Mutations in a two-helix minibinder against diguanylate cyclase DosC

The target is diguanylate cyclase DosC from an unclassified Amycolatopsis, and the sequence shown may be only one domain of it.

Target sequence: MIALVALHRGLLLTQFQRDARTDVTTGLATKRWWRTVAERYLERARANQDSVGVLLLDLDHFKAINDTYGHPTGDLVLREIALSLRDEVREQDVCGRWGGEEFAIALPDIPSAEHLGHIADRIRRRIPQVIVTLPGQDSVISDLTVSIGCALYPAEHLTSVDDVLVAADAALYRAKQAGRNRVELASA

Starting binder sequence: MKEEAYKLMTEVSDFVHEIMEEAQDSDMSSDEYDELKDFLDAAKYEFTQAVYALLEELEEEEEEQ

No binding was measured for anything described here; every structure and every effect is a computed prediction.

The first mutant carried Y45→F. Y45 sat on the binder's helix 2, where its ring packed against the target's A170, Y173 and R174. The mutation kept the ring and removed only the hydroxyl. Within the binder, the Y45→F change was predicted to decrease its affinity for the target, so the starting design remained the incumbent. The model did not settle on a trustworthy placement for F45, so its contacts cannot be read. The loss of a polar group beside a charged arginine may have mattered, but that is only an inference.

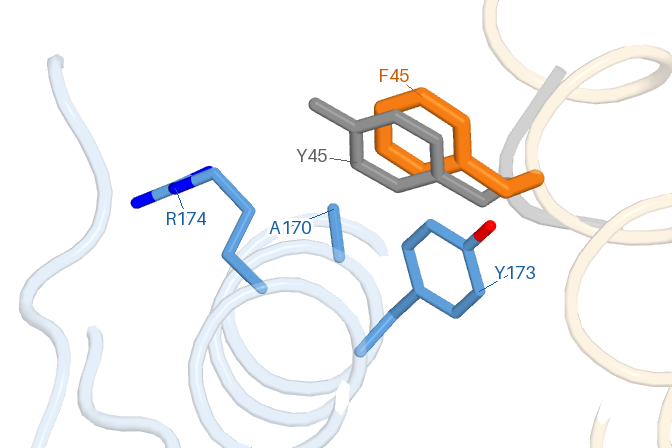
Close-up of Y45→F near target residues A170, Y173 and R174, with the old side chain in gray, the new one in orange and the target's residues in blue. Dashes in these pictures mark polar contacts in a single prediction; the description keeps to bonds found in a majority of the models.

The second mutant combined S26→G/Y33→F. S26, in the loop between the binder's helices, came close to the target's K63 without a firm contact. Y33, on helix 2, packed on K63 and hydrogen-bonded to the target's E101. With S26→G/Y33→F applied to the binder, binding was predicted to go down, and the incumbent stayed. No reliable pose emerged for either new residue. Phenylalanine cannot make the hydrogen bond that tyrosine made to E101, which probably contributed, though the two mutations were not separated.

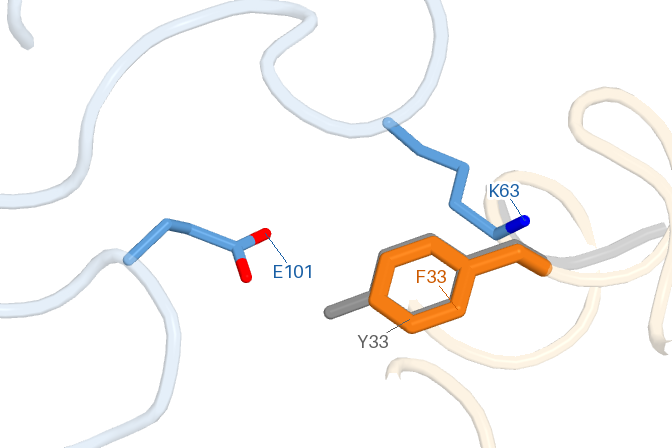
Close-up of Y33→F, laid onto the earlier design's pose, with target residues K63 and E101.

Next came E21→I/A42→K. E21, on helix 1, lay near the target's G100 but made little of it. A42, on helix 2, was a small residue packed against the target's Y173. Here E21→I/A42→K was predicted to lower binding, and the starting design was kept again. The new contacts could not be placed with confidence. One plausible reason is that a long, charged lysine suited the spot beside Y173 less well than a small alanine, but the effect of E21→I is mixed in.

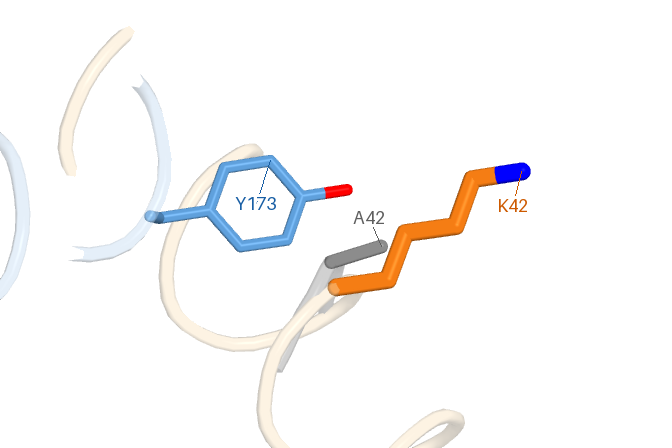
Close-up of A42→K beside target residue Y173.

The next mutant changed one residue, Q24→M. Q24 sat towards the end of helix 1 and packed on the target's F62. Within the binder, the Q24→M change was predicted to increase its affinity for the target, and this mutant became the incumbent. M24 packed on F62, K63 and N66, and its backbone hydrogen-bonded to K63. Nearby, S30 gave up its hydrogen bonds to D67 and packed on K63 instead. The likely reason is that a flexible, nonpolar side chain covered F62 and its neighbors better than a polar amide.

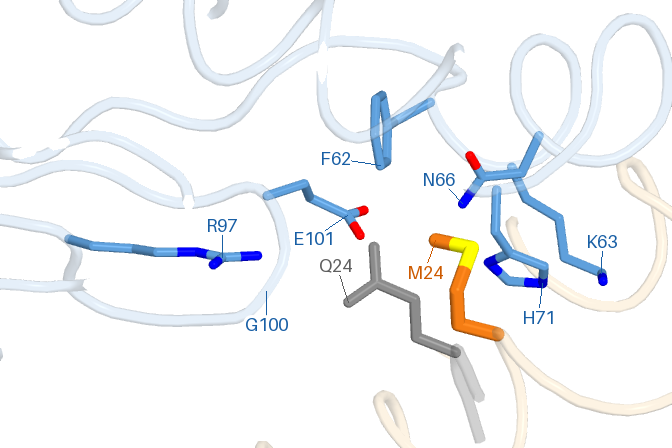
Close-up of Q24→M with target residues F62, K63, N66, H71, R97, G100 and E101.

M24→I/K37→D was then tried on that incumbent. M24 had the contacts just described. K37, on helix 2, formed salt bridges with the target's D58 and E102, although it also lay near K176, which carries the same charge. With M24→I/K37→D applied, binding was predicted to go down by a large margin, and the Q24→M design stayed. I24 kept F62 and K63 but lost N66. D37 now sat close to the acidic D58 and E101, while pairing with K176 and R180. Repulsion between like charges probably hurt, though the share due to each mutation is unknown.

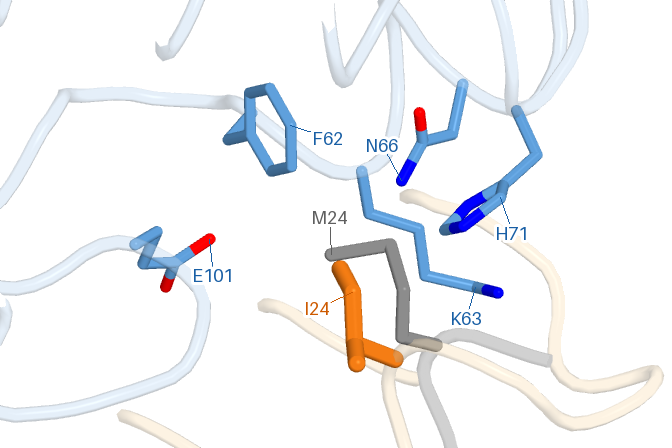
Close-up of M24→I with target residues F62, K63, N66, H71 and E101.

The following mutant was D14→L/H17→Y, two changes on helix 1. D14 formed a salt bridge with the target's K31. H17 hydrogen-bonded to K31, to E102 and to the backbone of W98, and also packed on W98. Here D14→L/H17→Y was predicted to lower binding greatly, and the incumbent was unchanged. L14 held no lasting contact with the target, and Y17 packed only on G99. The likely cause was the loss of polar and charged partners, since leucine cannot form a salt bridge with K31.

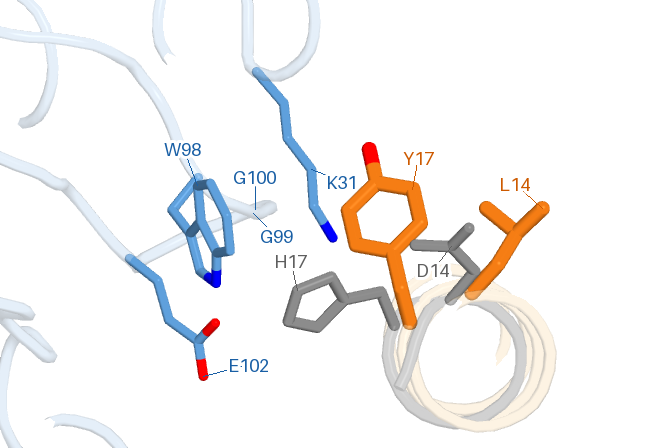
Close-up of D14→L and H17→Y with target residues K31, W98, G99, G100 and E102.

M28→Q/K44→M followed. M28, in the loop, hydrogen-bonded to the target's K63 through its backbone. K44, on helix 2, formed a salt bridge with the target's D169. Within the binder, the M28→Q/K44→M change was predicted to decrease its affinity for the target sharply, so the incumbent held. The model gave no dependable position for the new residues. Methionine has no charge to offer D169, which is a reasonable partial explanation, but the mutations were tested only together.

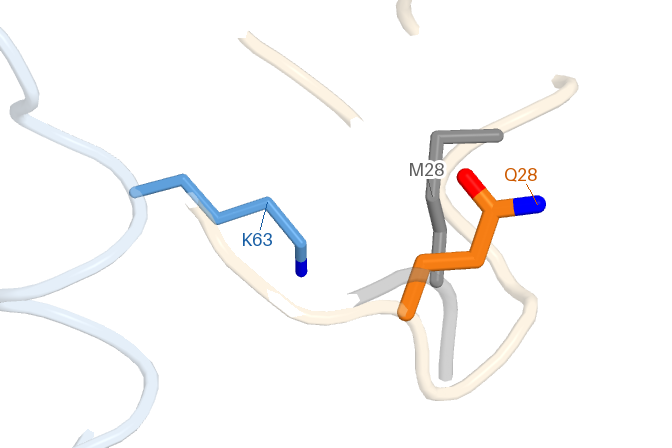
Close-up of M28→Q, laid onto the earlier design's pose, with target residue K63.

The next mutant paired D14→L/S26→A. D14 again bridged to K31, and S26 now hydrogen-bonded to K63 through its backbone. With D14→L/S26→A applied to the binder, binding was predicted to go down by a wide margin, and the incumbent survived. The new contacts were too uncertain to interpret. Losing the negative charge opposite K31 is the simplest inference, because alanine still has a backbone that could bond as serine's did.

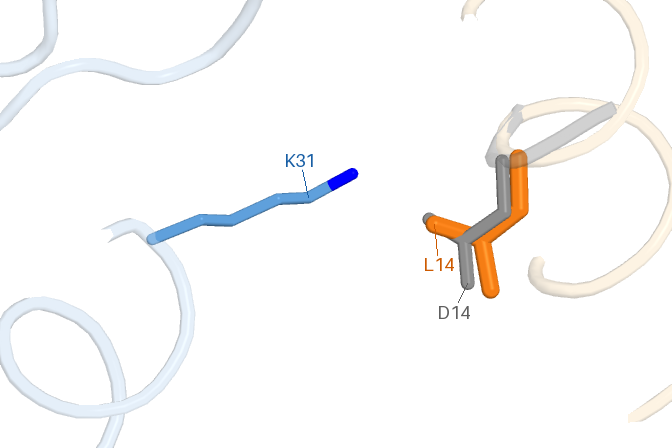
Close-up of D14→L, laid onto the earlier design's pose, with target residue K31.

Three helix 2 mutations came next, S30→P/K37→T/D38→M. S30 packed on the target's K63 and A64, K37 bridged to D58 and E102, and D38 bridged to R180. Here S30→P/K37→T/D38→M was predicted to lower binding severely, and the incumbent was retained. No clear pose was found for the altered residues. The set removed two charged side chains that had opposite charges facing them, which probably explains much of the loss, but not which mutation did most harm.

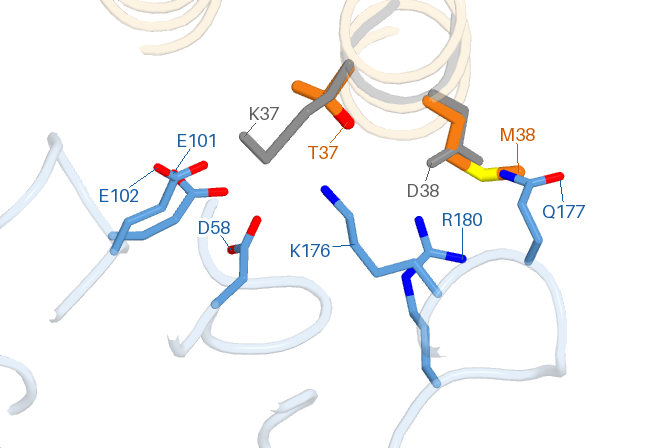
Close-up of K37→T and D38→M, laid onto the earlier design's pose, with target residues D58, E101, E102, K176, Q177 and R180.

D25→N/D38→Y was tried next. D25, near the end of helix 1, was close to the target's H71 but not firmly engaged, and D38 held its salt bridge with R180. Within the binder, the D25→N/D38→Y change was predicted to decrease its affinity for the target, and the incumbent stayed in place. N25 was as loosely placed as D25 had been. Y38 packed on the target's Q177 and no longer paired with R180, so the lost salt bridge is the likelier source of the drop.

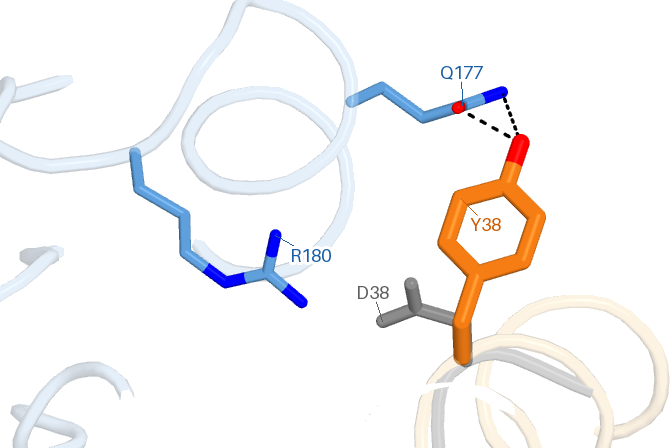
Close-up of D38→Y with target residues Q177 and R180.

The next mutant carried Y33→W/K44→R. Y33 packed on K63 and E101 and hydrogen-bonded to E101, while K44 bridged to D169. With Y33→W/K44→R applied to the binder, binding was predicted to go down, leaving the incumbent as it was. W33 still packed on both residues but lost the hydrogen bond. R44 kept the salt bridge with D169, and K37 gained one with E101. The missing hydrogen bond may be the reason, as the larger ring preserved the packing.

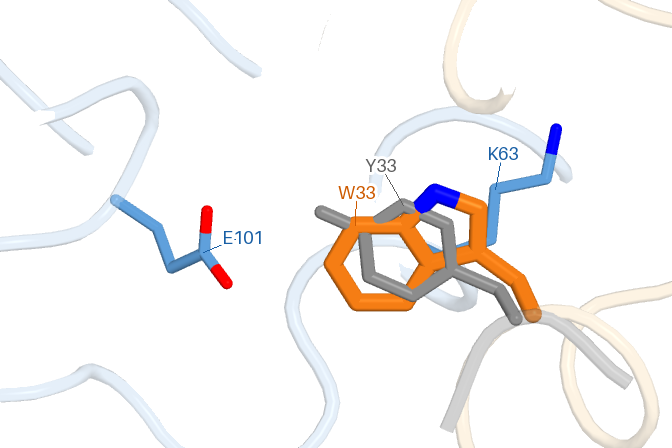
Close-up of Y33→W with target residues K63 and E101.

S29→I/Y52→F was the next pair. S29, in the loop, lay near the target's K63 and D67 without gripping either. Y52, far along helix 2, packed on V166 and hydrogen-bonded to D163. Here S29→I/Y52→F was predicted to lower binding, and the incumbent was not replaced. I29 was no better engaged than S29. F52 still packed on V166 but had lost the hydroxyl that bonded to D163, which probably cost more than the small gains elsewhere returned.

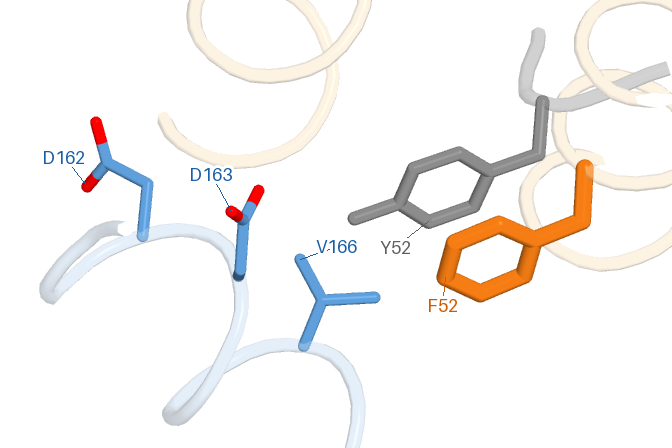
Close-up of Y52→F with target residues D162, D163 and V166.

E21→D/D25→E swapped the lengths of two acidic side chains on helix 1. E21 made no lasting contact at this stage, and D25 was only near H71. Within the binder, the E21→D/D25→E change was predicted to increase its affinity for the target, and the mutant took over as incumbent. E25 hydrogen-bonded to H71, and D21 came near G100. The longer side chain at position 25 probably helped it engage H71, though the pair was not split.

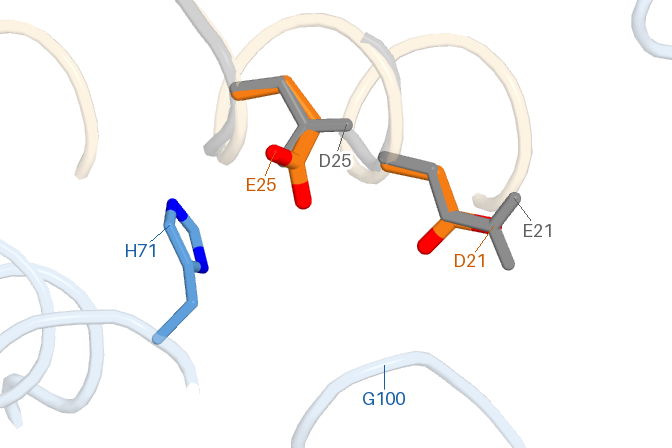
Close-up of E21→D and D25→E, with the old binder laid onto the new pose, and target residues H71 and G100.

H17→Y was then tested alone. H17 still hydrogen-bonded to K31, E102 and the backbone of W98, and it packed on W98 and G99. With H17→Y applied to the binder, binding was predicted to go down by a large amount, and the incumbent remained. Y17 packed on G99 and kept none of the hydrogen bonds. This time no other mutation shared the blame: a larger aromatic ring apparently did not make up for the lost polar contacts.

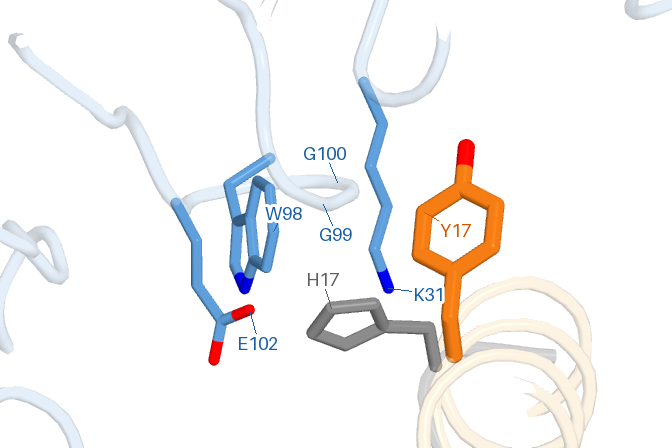
Close-up of H17→Y with target residues K31, W98, G99, G100 and E102.

The same position returned in H17→T/K37→N/D41→M. H17 had the contacts just listed, and K37 bridged to D58 and E102. D41, on helix 2, bridged to K176 but also sat close to D58, another acid. Here H17→T/K37→N/D41→M was predicted to lower binding greatly, and the incumbent was kept. T17 and N37 only hovered near their former partners, while M41 packed on Y173. The loss of two charged side chains and of histidine's hydrogen bonds probably outweighed that packing.

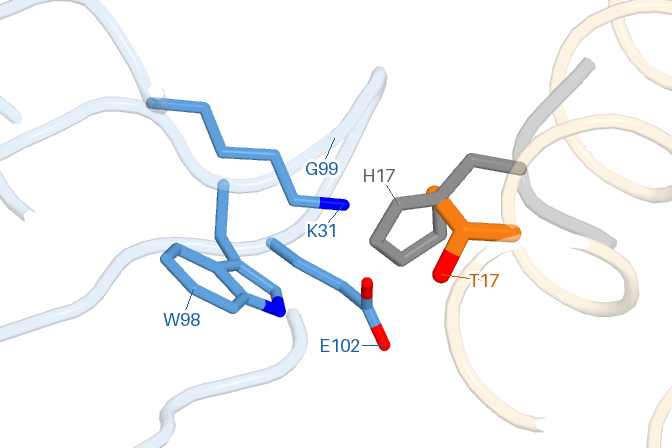
Close-up of H17→T with target residues K31, W98, G99 and E102.

K2→P/Y33→H came next. K2, near the start of helix 1, was loosely placed by the target's T159. Y33 packed on K63 and E101 and hydrogen-bonded to E101. Within the binder, the K2→P/Y33→H change was predicted to decrease its affinity for the target by a wide margin, so the incumbent stood. P2 touched nothing steadily, and H33 packed on K63 but lost E101 altogether. That loss is a likely contributor, though the part played by proline is unknown.

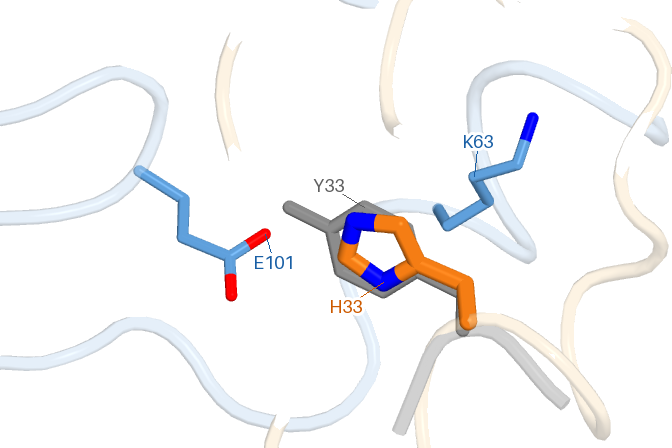
Close-up of Y33→H with target residues K63 and E101.

T10→V/S13→M altered two helix 1 residues. T10 was near the target's R35 and D162 without a firm hold, and S13 made no lasting contact. With T10→V/S13→M applied to the binder, binding was predicted to go up, and this mutant became the incumbent. V10 packed on D162 and M13 on D169. Some contacts elsewhere were lost, including the hydrogen bond from Y6 to D163. The extra nonpolar surface probably more than paid for them, although the pair gives no separate credit.

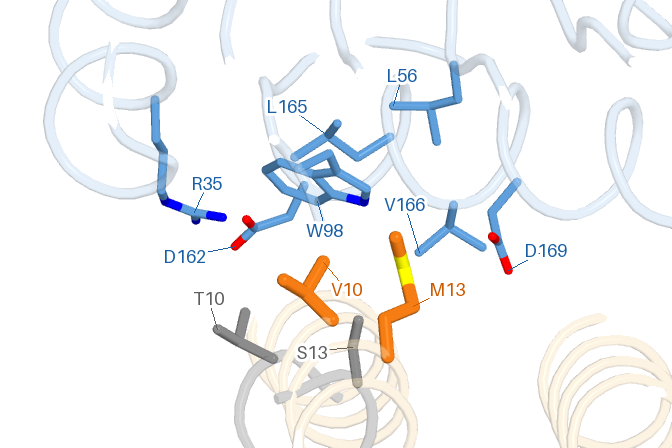
Close-up of T10→V and S13→M with target residues R35, L56, W98, D162, L165, V166 and D169.

H17→S/S29→P/D41→Y was built on that design. H17 kept its hydrogen bonds and packing, and S29 was loosely near K63 and D67. D41 packed on Y173 and bridged to K176, but lay close to the like-charged D58. Here H17→S/S29→P/D41→Y was predicted to raise binding, and the mutant became the incumbent. S17 kept only the hydrogen bond to E102, and P29 stayed loosely near D67. Y41 hydrogen-bonded to D58 and E102 and packed on Y173 and K176. Replacing an acid near D58 with a neutral aromatic probably helped, but the three mutations were not separated.

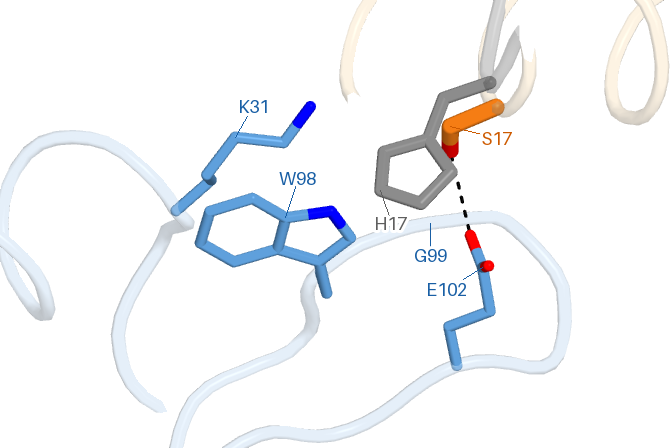
Close-up of H17→S with target residues K31, W98, G99 and E102.

That mutant was the best of the series, predicted to bind far better than the starting design. It carried T10→V, S13→M, H17→S, E21→D, Q24→M, D25→E, S29→P and D41→Y.

Final binder sequence: MKEEAYKLMVEVMDFVSEIMDEAMESDMPSDEYDELKDFLYAAKYEFTQAVYALLEELEEEEEEQ

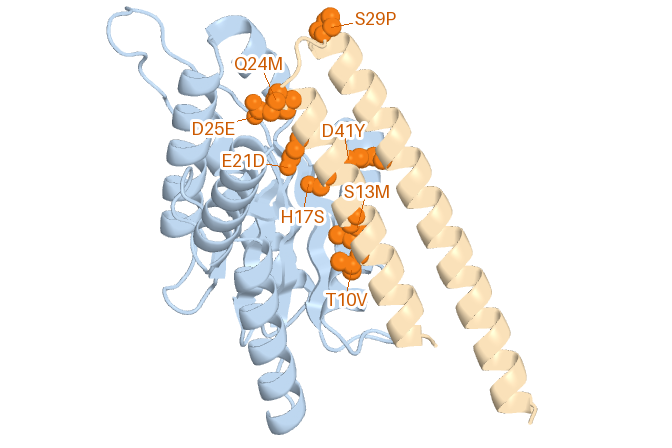
The whole final complex, with the target in pale blue, the binder in pale orange and the side chains that differ from the start as orange spheres.

Taken together, the predictions favor a binder that matches this target's charges and covers its few nonpolar patches. Acids at D14 and D38 face K31 and R180, and bases at K37 and K44 face D58, E101 and D169. Every mutant that removed one of these charges was predicted to do worse, though always alongside another mutation. At position 33, phenylalanine, tryptophan and histidine all came in mutants that fared worse, which favors a tyrosine that both packs on K63 and bonds to E101. Y45 is better supported, since its hydroxyl was removed alone; Y52 probably deserves the same care.

Position 24 favors a flexible nonpolar side chain against F62, K63 and N66, and the gain from methionine there was isolated. Nonpolar residues at 10 and 13 and tyrosine at 41 also look favorable, but only as parts of combinations. Position 17 favors a polar residue that keeps its bond to E102: tyrosine failed there even alone, while serine was accepted in a better combination. The predictions advise against placing acids beside D58 and E101, or trading a paired charge or hydrogen bond for bulk alone.